A small protein binder for an IrrE N-terminal-like domain

The surface covered by the binder combined exposed hydrophobic and aromatic side chains with the edge of a β-strand. It belonged to an IrrE N-terminal-like domain-containing protein from Bacillota. The binder had 63 residues, arranged as two helices and a C-terminal strand.

Target sequence: MVNWNILFEKLNIDENSVVLEKTSIKNDNILKHLSGAMIPKTHIYIRSDVDDRFKEYIQAHELCHHYLIFNLGYYFYYNEEETKDPLCSLIMSFSHHFTIDNILKRCGFNVKEWHYKQYQNCKRSALNGFTSNLDAVGKSLNLIESDFWLENDCINKLKNLFIKHCDSCADVFKFATTDFSKLKDNDKIFEAEGSMEILKSLHNALNLPPAQMYCMKVYKEDI

Starting binder: MTEKEILKKKARAILIKISEMQFKGISNLSEDELKEYRELRKEFHEIMKILEEDGEYIIVALH

This is the structural model for those sequences.
Amino acid sequence: MVNWNILFEKLNIDENSVVLEKTSIKNDNILKHLSGAMIPKTHIYIRSDVDDRFKEYIQAHELCHHYLIFNLGYYFYYNEEETKDPLCSLIMSFSHHFTIDNILKRCGFNVKEWHYKQYQNCKRSALNGFTSNLDAVGKSLNLIESDFWLENDCINKLKNLFIKHCDSCADVFKFATTDFSKLKDNDKIFEAEGSMEILKSLHNALNLPPAQMYCMKVYKEDI
Amino acid sequence: MTEKEILKKKARAILIKISEMQFKGISNLSEDELKEYRELRKEFHEIMKILEEDGEYIIVALH
């Protein structure tokens, strides 16, 4: 049985509220490099090729993103003189993933099974090719997550194949062994401050255009 | 409702609208929609500066 009631209690969300409605819709055209997304108030979108075993995990994951954005106030934007870089959305999402997965684990979702599936997807793409540099970078971030949740040395097994396809992945994996490693050792990756440091470090590592971030101050025990 | 609570509610409403426009794709916005998007972002930033001065939020420039 899915632990939705525990999750809604933990997030203090009325399932039937006008602002937050849990509904899933398959949409490959909008979700080119994402498994899902939640647009405020109405719908959780998922890709058509998602394994149905993980549909509820993806729905819960996107609901958590929605909660973190509105409670923690994380938001990237650029001045009007610059083209929006889709990498900014990916690194913002990644910066929240450890908090999200920790919440989902405490609600009884199988976080390890999800990351095993993501690792297999990363391995398949590393052997067969990525659809774009954005796809390679996104999956390299997934690989960092799988490396953390699975005790299986996931990064070292695949990093050379990733870098062969996309040079930016080298910068991602350097972040993983330097700045991220420090945050991981102190359990800061589950906190808003750690999420902010992850995002700052990746923004710099990927040499992204100037941006502004908004973050609400949150005490550790509130999450 | 306090002035701070009104500002938070307004900022949240603007963030929702900005997020909807971003999800549609900035390149898919009409000229009029793009002007609205820019004004919403400006207004959002102004509100968030007030909330930062009150100590509840921080604004971080990323280089």

At the outset, the binder's first helix lay against target I30, A37, I39, P40 and F70, and its second against target Y78 and Y214. Its strand paired with the target backbone at A211, M213 and C215. Every structure and outcome here was computed, and none was measured. Each step made mutations in the best design so far and was compared with it.

Step 1. L15A and F44I shortened binder L15, which rested on target F70, and replaced binder F44, whose ring lay against target Y214. Predicted affinity decreased sharply. The variant could not be placed reliably on the target, so its contacts were unknown. Both mutations removed hydrophobic bulk next to a target ring, a plausible cost, although their shares could not be separated.

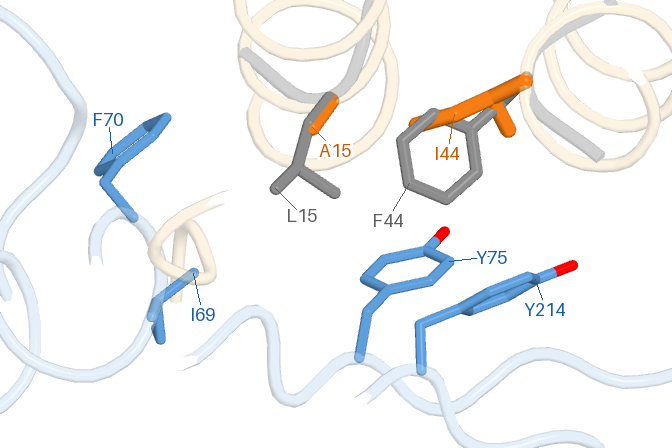
L15A and F44I overlaid on the earlier pose near target F70 and Y214, with old side chains in gray, new ones in orange and target residues in blue. Throughout, dashed lines are the polar contacts of just the one model drawn; the text goes by what most predictions agree on, which may be fewer bonds.

Step 2. R41L and F44V changed the second helix, where binder R41 leaned on target Y78 and F44 on target Y214. The variant ranked lower, and its binding mode was uncertain. Leucine lacks arginine's reach and charge, and valine offers much less surface than a phenyl ring, so either could have been responsible.

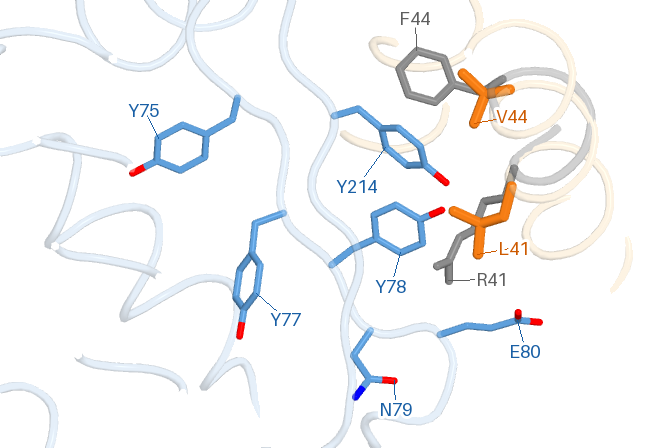
R41L and F44V with target residues including Y78, N79 and Y214.

Step 3. M48Q altered another binder side chain touching target Y214, while A61G removed a methyl group that only grazed target A211. The pair was predicted to weaken binding, and no dependable model of the complex emerged. A polar amide may have suited the tyrosine less well than methionine did, or the flexibility of glycine may have loosened the binder's strand.

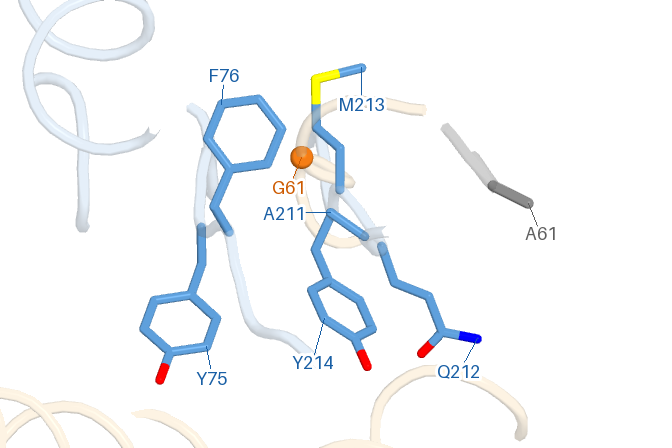
A61G overlaid on the earlier pose, near target A211, Q212 and M213.

Step 4. R12G removed a binder side chain lying on target F70. L62A trimmed one that met target K200, H203 and A211, at a position also hydrogen-bonded to A211 through the backbone. Predicted affinity decreased, and the binder's position was left unresolved. Lost packing at both sites was a likely reason, and glycine also tends to destabilize helices.

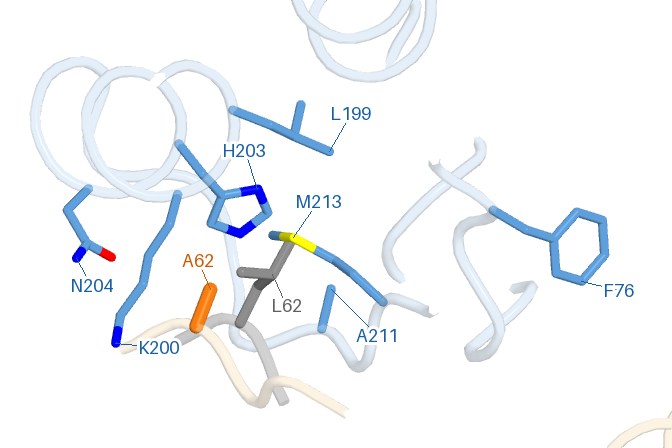
L62A beside target K200, H203, A211 and M213.

Step 5. R12K and R41K exchanged the binder arginines on target F70 and Y78 for lysines. This design ranked higher and became the best so far. Both lysines kept those ring contacts, and K41 added a salt bridge to target D85 and a hydrogen bond to the backbone of target N79. Elsewhere, binder Y37 gained a hydrogen bond to D85, and binder F23 reached target L31. Lysine's compact charged tip probably fitted this polar site better than arginine's broad one, though R12K may also have contributed.

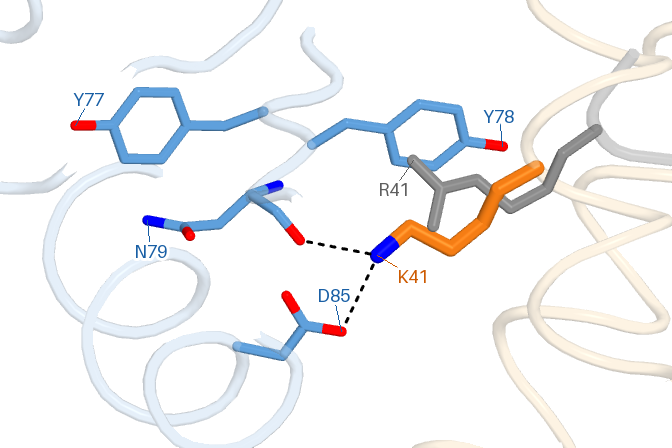
R41K with target Y77, Y78, N79 and D85.

Step 6. K24R changed a binder residue with no lasting target contact, and K41T replaced the lysine that engaged target Y78, N79 and D85. Binding was predicted to weaken. R24 found no steady partner, and T41 only brushed Y78. Binder I26 picked up target T83, but binder Y37 lost its bond to D85, and binder L34 and R38 lost their packing and salt bridge, respectively, with target E82. The short, neutral threonine was the likelier cause, since it could not stand in for lysine at this acidic patch.

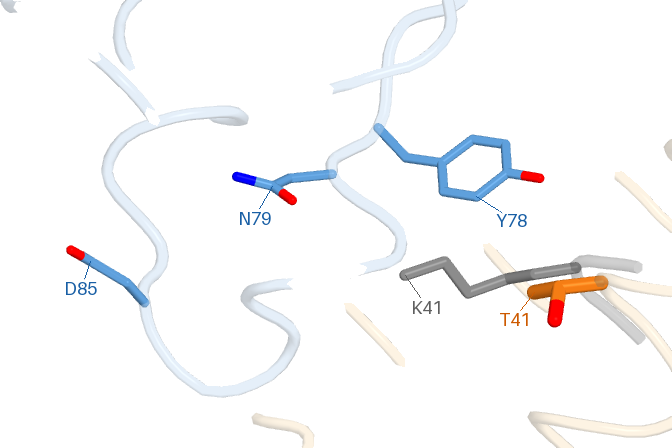
K41T with target Y78, N79 and D85.

Step 7. M48Y put a ring in place of the binder methionine on target Y214, and Y57R replaced a binder tyrosine touching target Y74, C215 and M216. The result ranked far lower, with no trustworthy pose. Tyrosine may have been too bulky and rigid for position 48, while arginine may have been a poor substitute for the flat ring at 57.

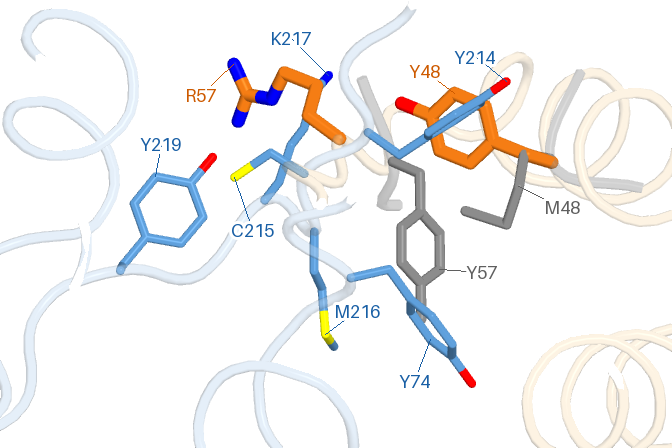
Y57R and M48Y overlaid on the earlier pose, near target Y74, Y214, C215 and M216.

Step 8. Q22M replaced a binder glutamine in marginal contact with target F76 and S89, and L34F enlarged the binder leucine lying against target E82. A large decrease in predicted affinity followed, and the complex could not be modelled with confidence. Crowding near E82 was one possibility, but no contacts were available to explain the loss.

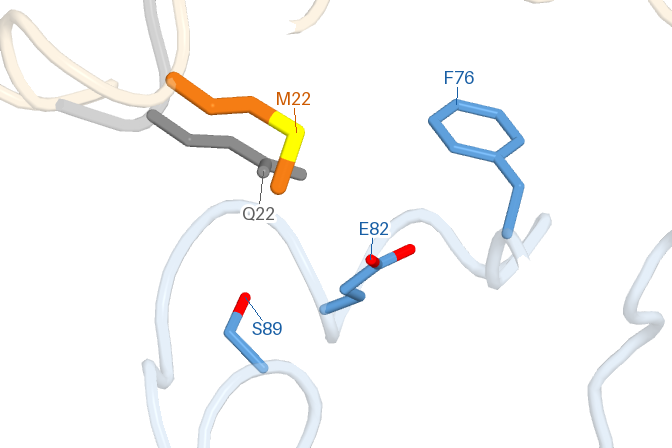
Q22M near target F76, E82 and S89.

Step 9. V60W and L62W placed tryptophans in the binder's strand. V60 had touched target M213 and L62 target Y77 and H203, while their backbones bonded to M213 and A211, respectively. These mutations were predicted to weaken binding greatly, and no convincing pose remained. The large indole rings probably lacked room, which could have disrupted the strand pairing.

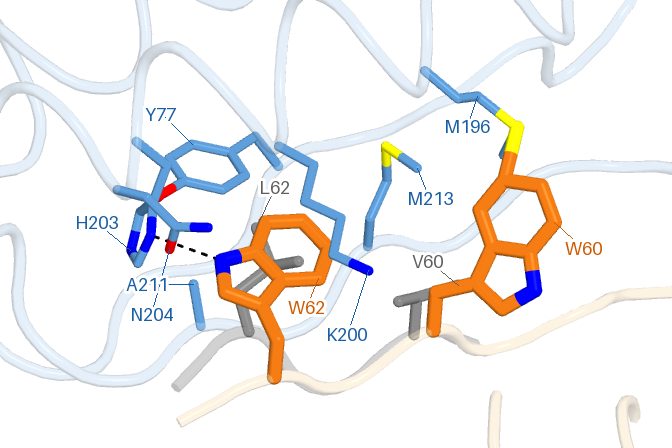
L62W and V60W among target Y77, K200, H203, A211 and M213.

Step 10. F44Y added a hydroxyl to the binder ring set among target F76, Y78 and Y214. H45D replaced a binder histidine that touched target Q212 and Y214 and hydrogen-bonded to the latter. The variant ranked much lower and had no reliable placement. Burying the hydroxyl may have been costly, as may exchanging the histidine ring for a short, charged side chain.

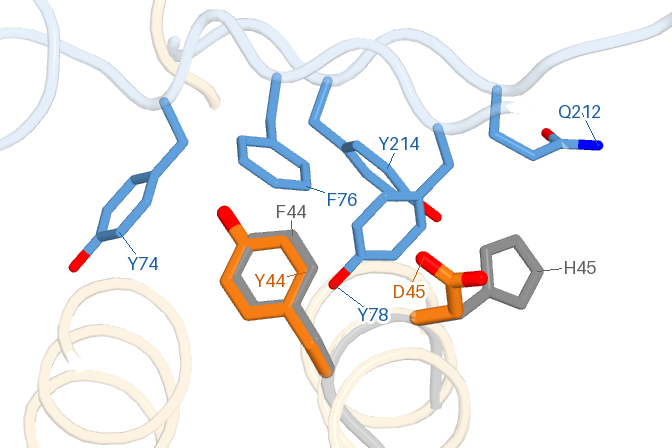
F44Y and H45D overlaid on the earlier pose, near target F76, Y78, Q212 and Y214.

Step 11. F23Y modified the binder ring contacting target I30, L31, A37 and I39, and K24R was tried again at its free-standing neighbor. Predicted affinity was essentially unchanged, and neither mutation was kept. Y23 lay against target I30 and L34, R24 skimmed target N29, and binder I18 lost its contact with target F76. The hydrophobic patch apparently accepted either ring.

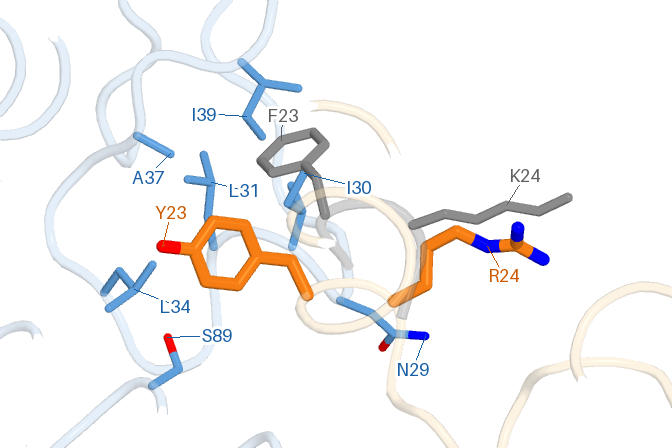
F23Y and K24R near target N29, I30, L31, L34, A37 and I39.

Step 12. I16L reshaped the binder side chain on target P40, and I59E put an acid in place of the binder isoleucine on target Y214. This design ranked lower. Even so, L16 touched both P40 and target F70, and E59 met target Q212 and Y214, hydrogen-bonding to the tyrosine. Binder I18 again lost target F76. The contacts did not clearly explain the outcome, though stripping water from a carboxylate can cost more than a hydrogen bond returns.

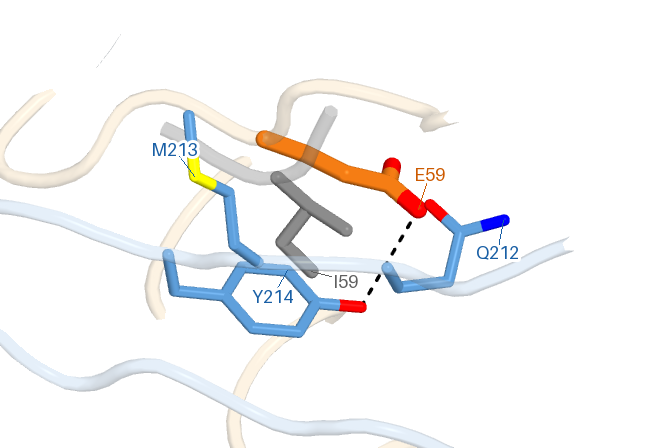
I59E with target Q212, M213 and Y214.

Step 13. I26V and E56S changed the binder's loops, where I26 rested on target E82 and E56 formed a backbone hydrogen bond with target K217. Predicted affinity increased, making this the best design so far. V26 stayed against E82, whereas S56 kept only a faint contact with K217. No new interaction accounted for the gain, which may have reflected loop geometry.

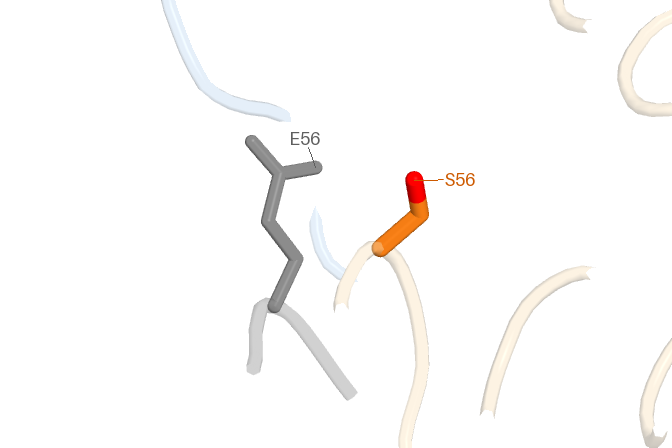
E56S, with no target residue close enough to be drawn.

Step 14. E20R reversed the charge of a binder residue with no persistent target contact. I58W enlarged a binder strand residue that touched target K217 and bonded through its backbone to target C215. The combination was predicted to weaken binding markedly. R20 remained unpartnered, and W58 kept the backbone bond while lying against both C215 and K217. Farther away, binder F23 lost target I30, and binder K41 and F44 lost, respectively, a backbone hydrogen bond and packing with target Y78. The tryptophan may have shifted the whole binder, though the charge reversal could not be excluded.

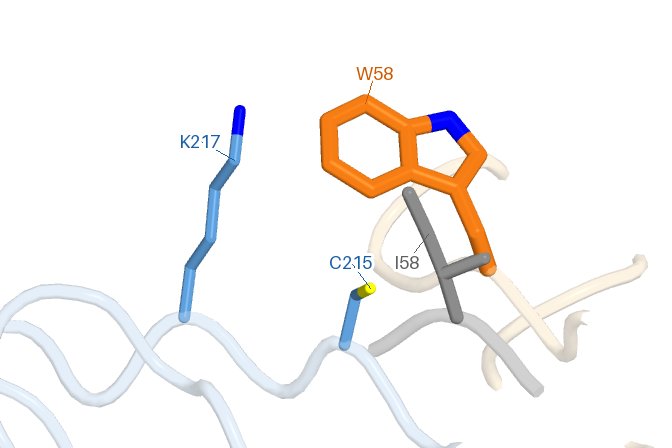
I58W beside target C215 and K217.

Step 15. S19V replaced a binder serine that scarcely reached target F76, and I58K replaced the isoleucine beside target K217 and C215. The design ranked higher, and both mutations were kept. V19 now sat against F76, while K58 retained the backbone bond to C215 without packing on K217. Better hydrophobic cover of F76 was a plausible reason, but neither mutation was tested alone.

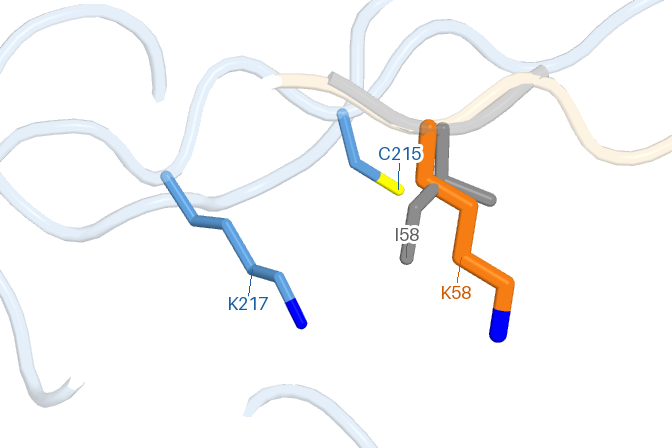
I58K beside target C215 and K217.

The design from step 15 was the best overall, carrying R12K, S19V, I26V, R41K, E56S and I58K. It ranked far higher than the start, and its interface was predicted with confidence.

Final binder: MTEKEILKKKAKAILIKIVEMQFKGVSNLSEDELKEYRELKKEFHEIMKILEEDGSYKIVALH

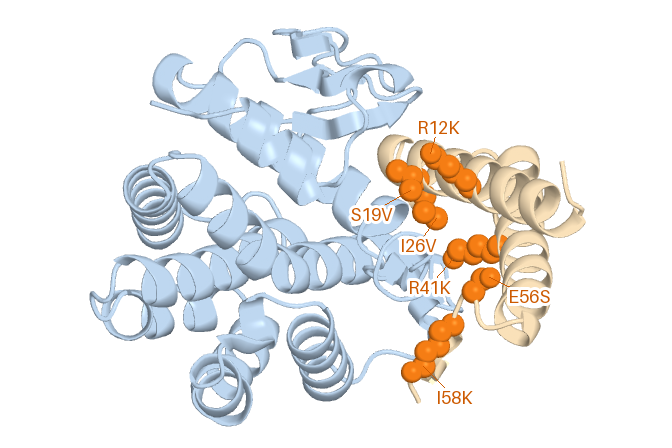
The final complex, with the target in pale blue, the binder in pale orange and side chains differing from the start as orange spheres.

Because mutations came in pairs, preferences at single positions remained inferences. On the binder's first helix, the predictions favored L15, I18 and V19 as hydrophobic cover for target F76, K12 and L15 on target F70, and an aromatic ring at 23 for the patch around target I30. At the target's acidic E82 and D85, they favored lysine at binder position 41, supported by Y37 and R38, with aliphatic residues at 26 and 34. Around target Y214, they favored keeping binder F44, H45, M48 and I59, with Y57 nearby on target M216.

The predictions also favored an intact strand pairing from binder 58, 60 and 62 to target C215, M213 and A211, with valine at 60 and leucine at 62, while lysine was acceptable at 58. They disfavored variants carrying tryptophan in this strand, glycine at 12 or 61, alanine at 15 or 62, a neutral residue at 41, or an acid at 45 or 59.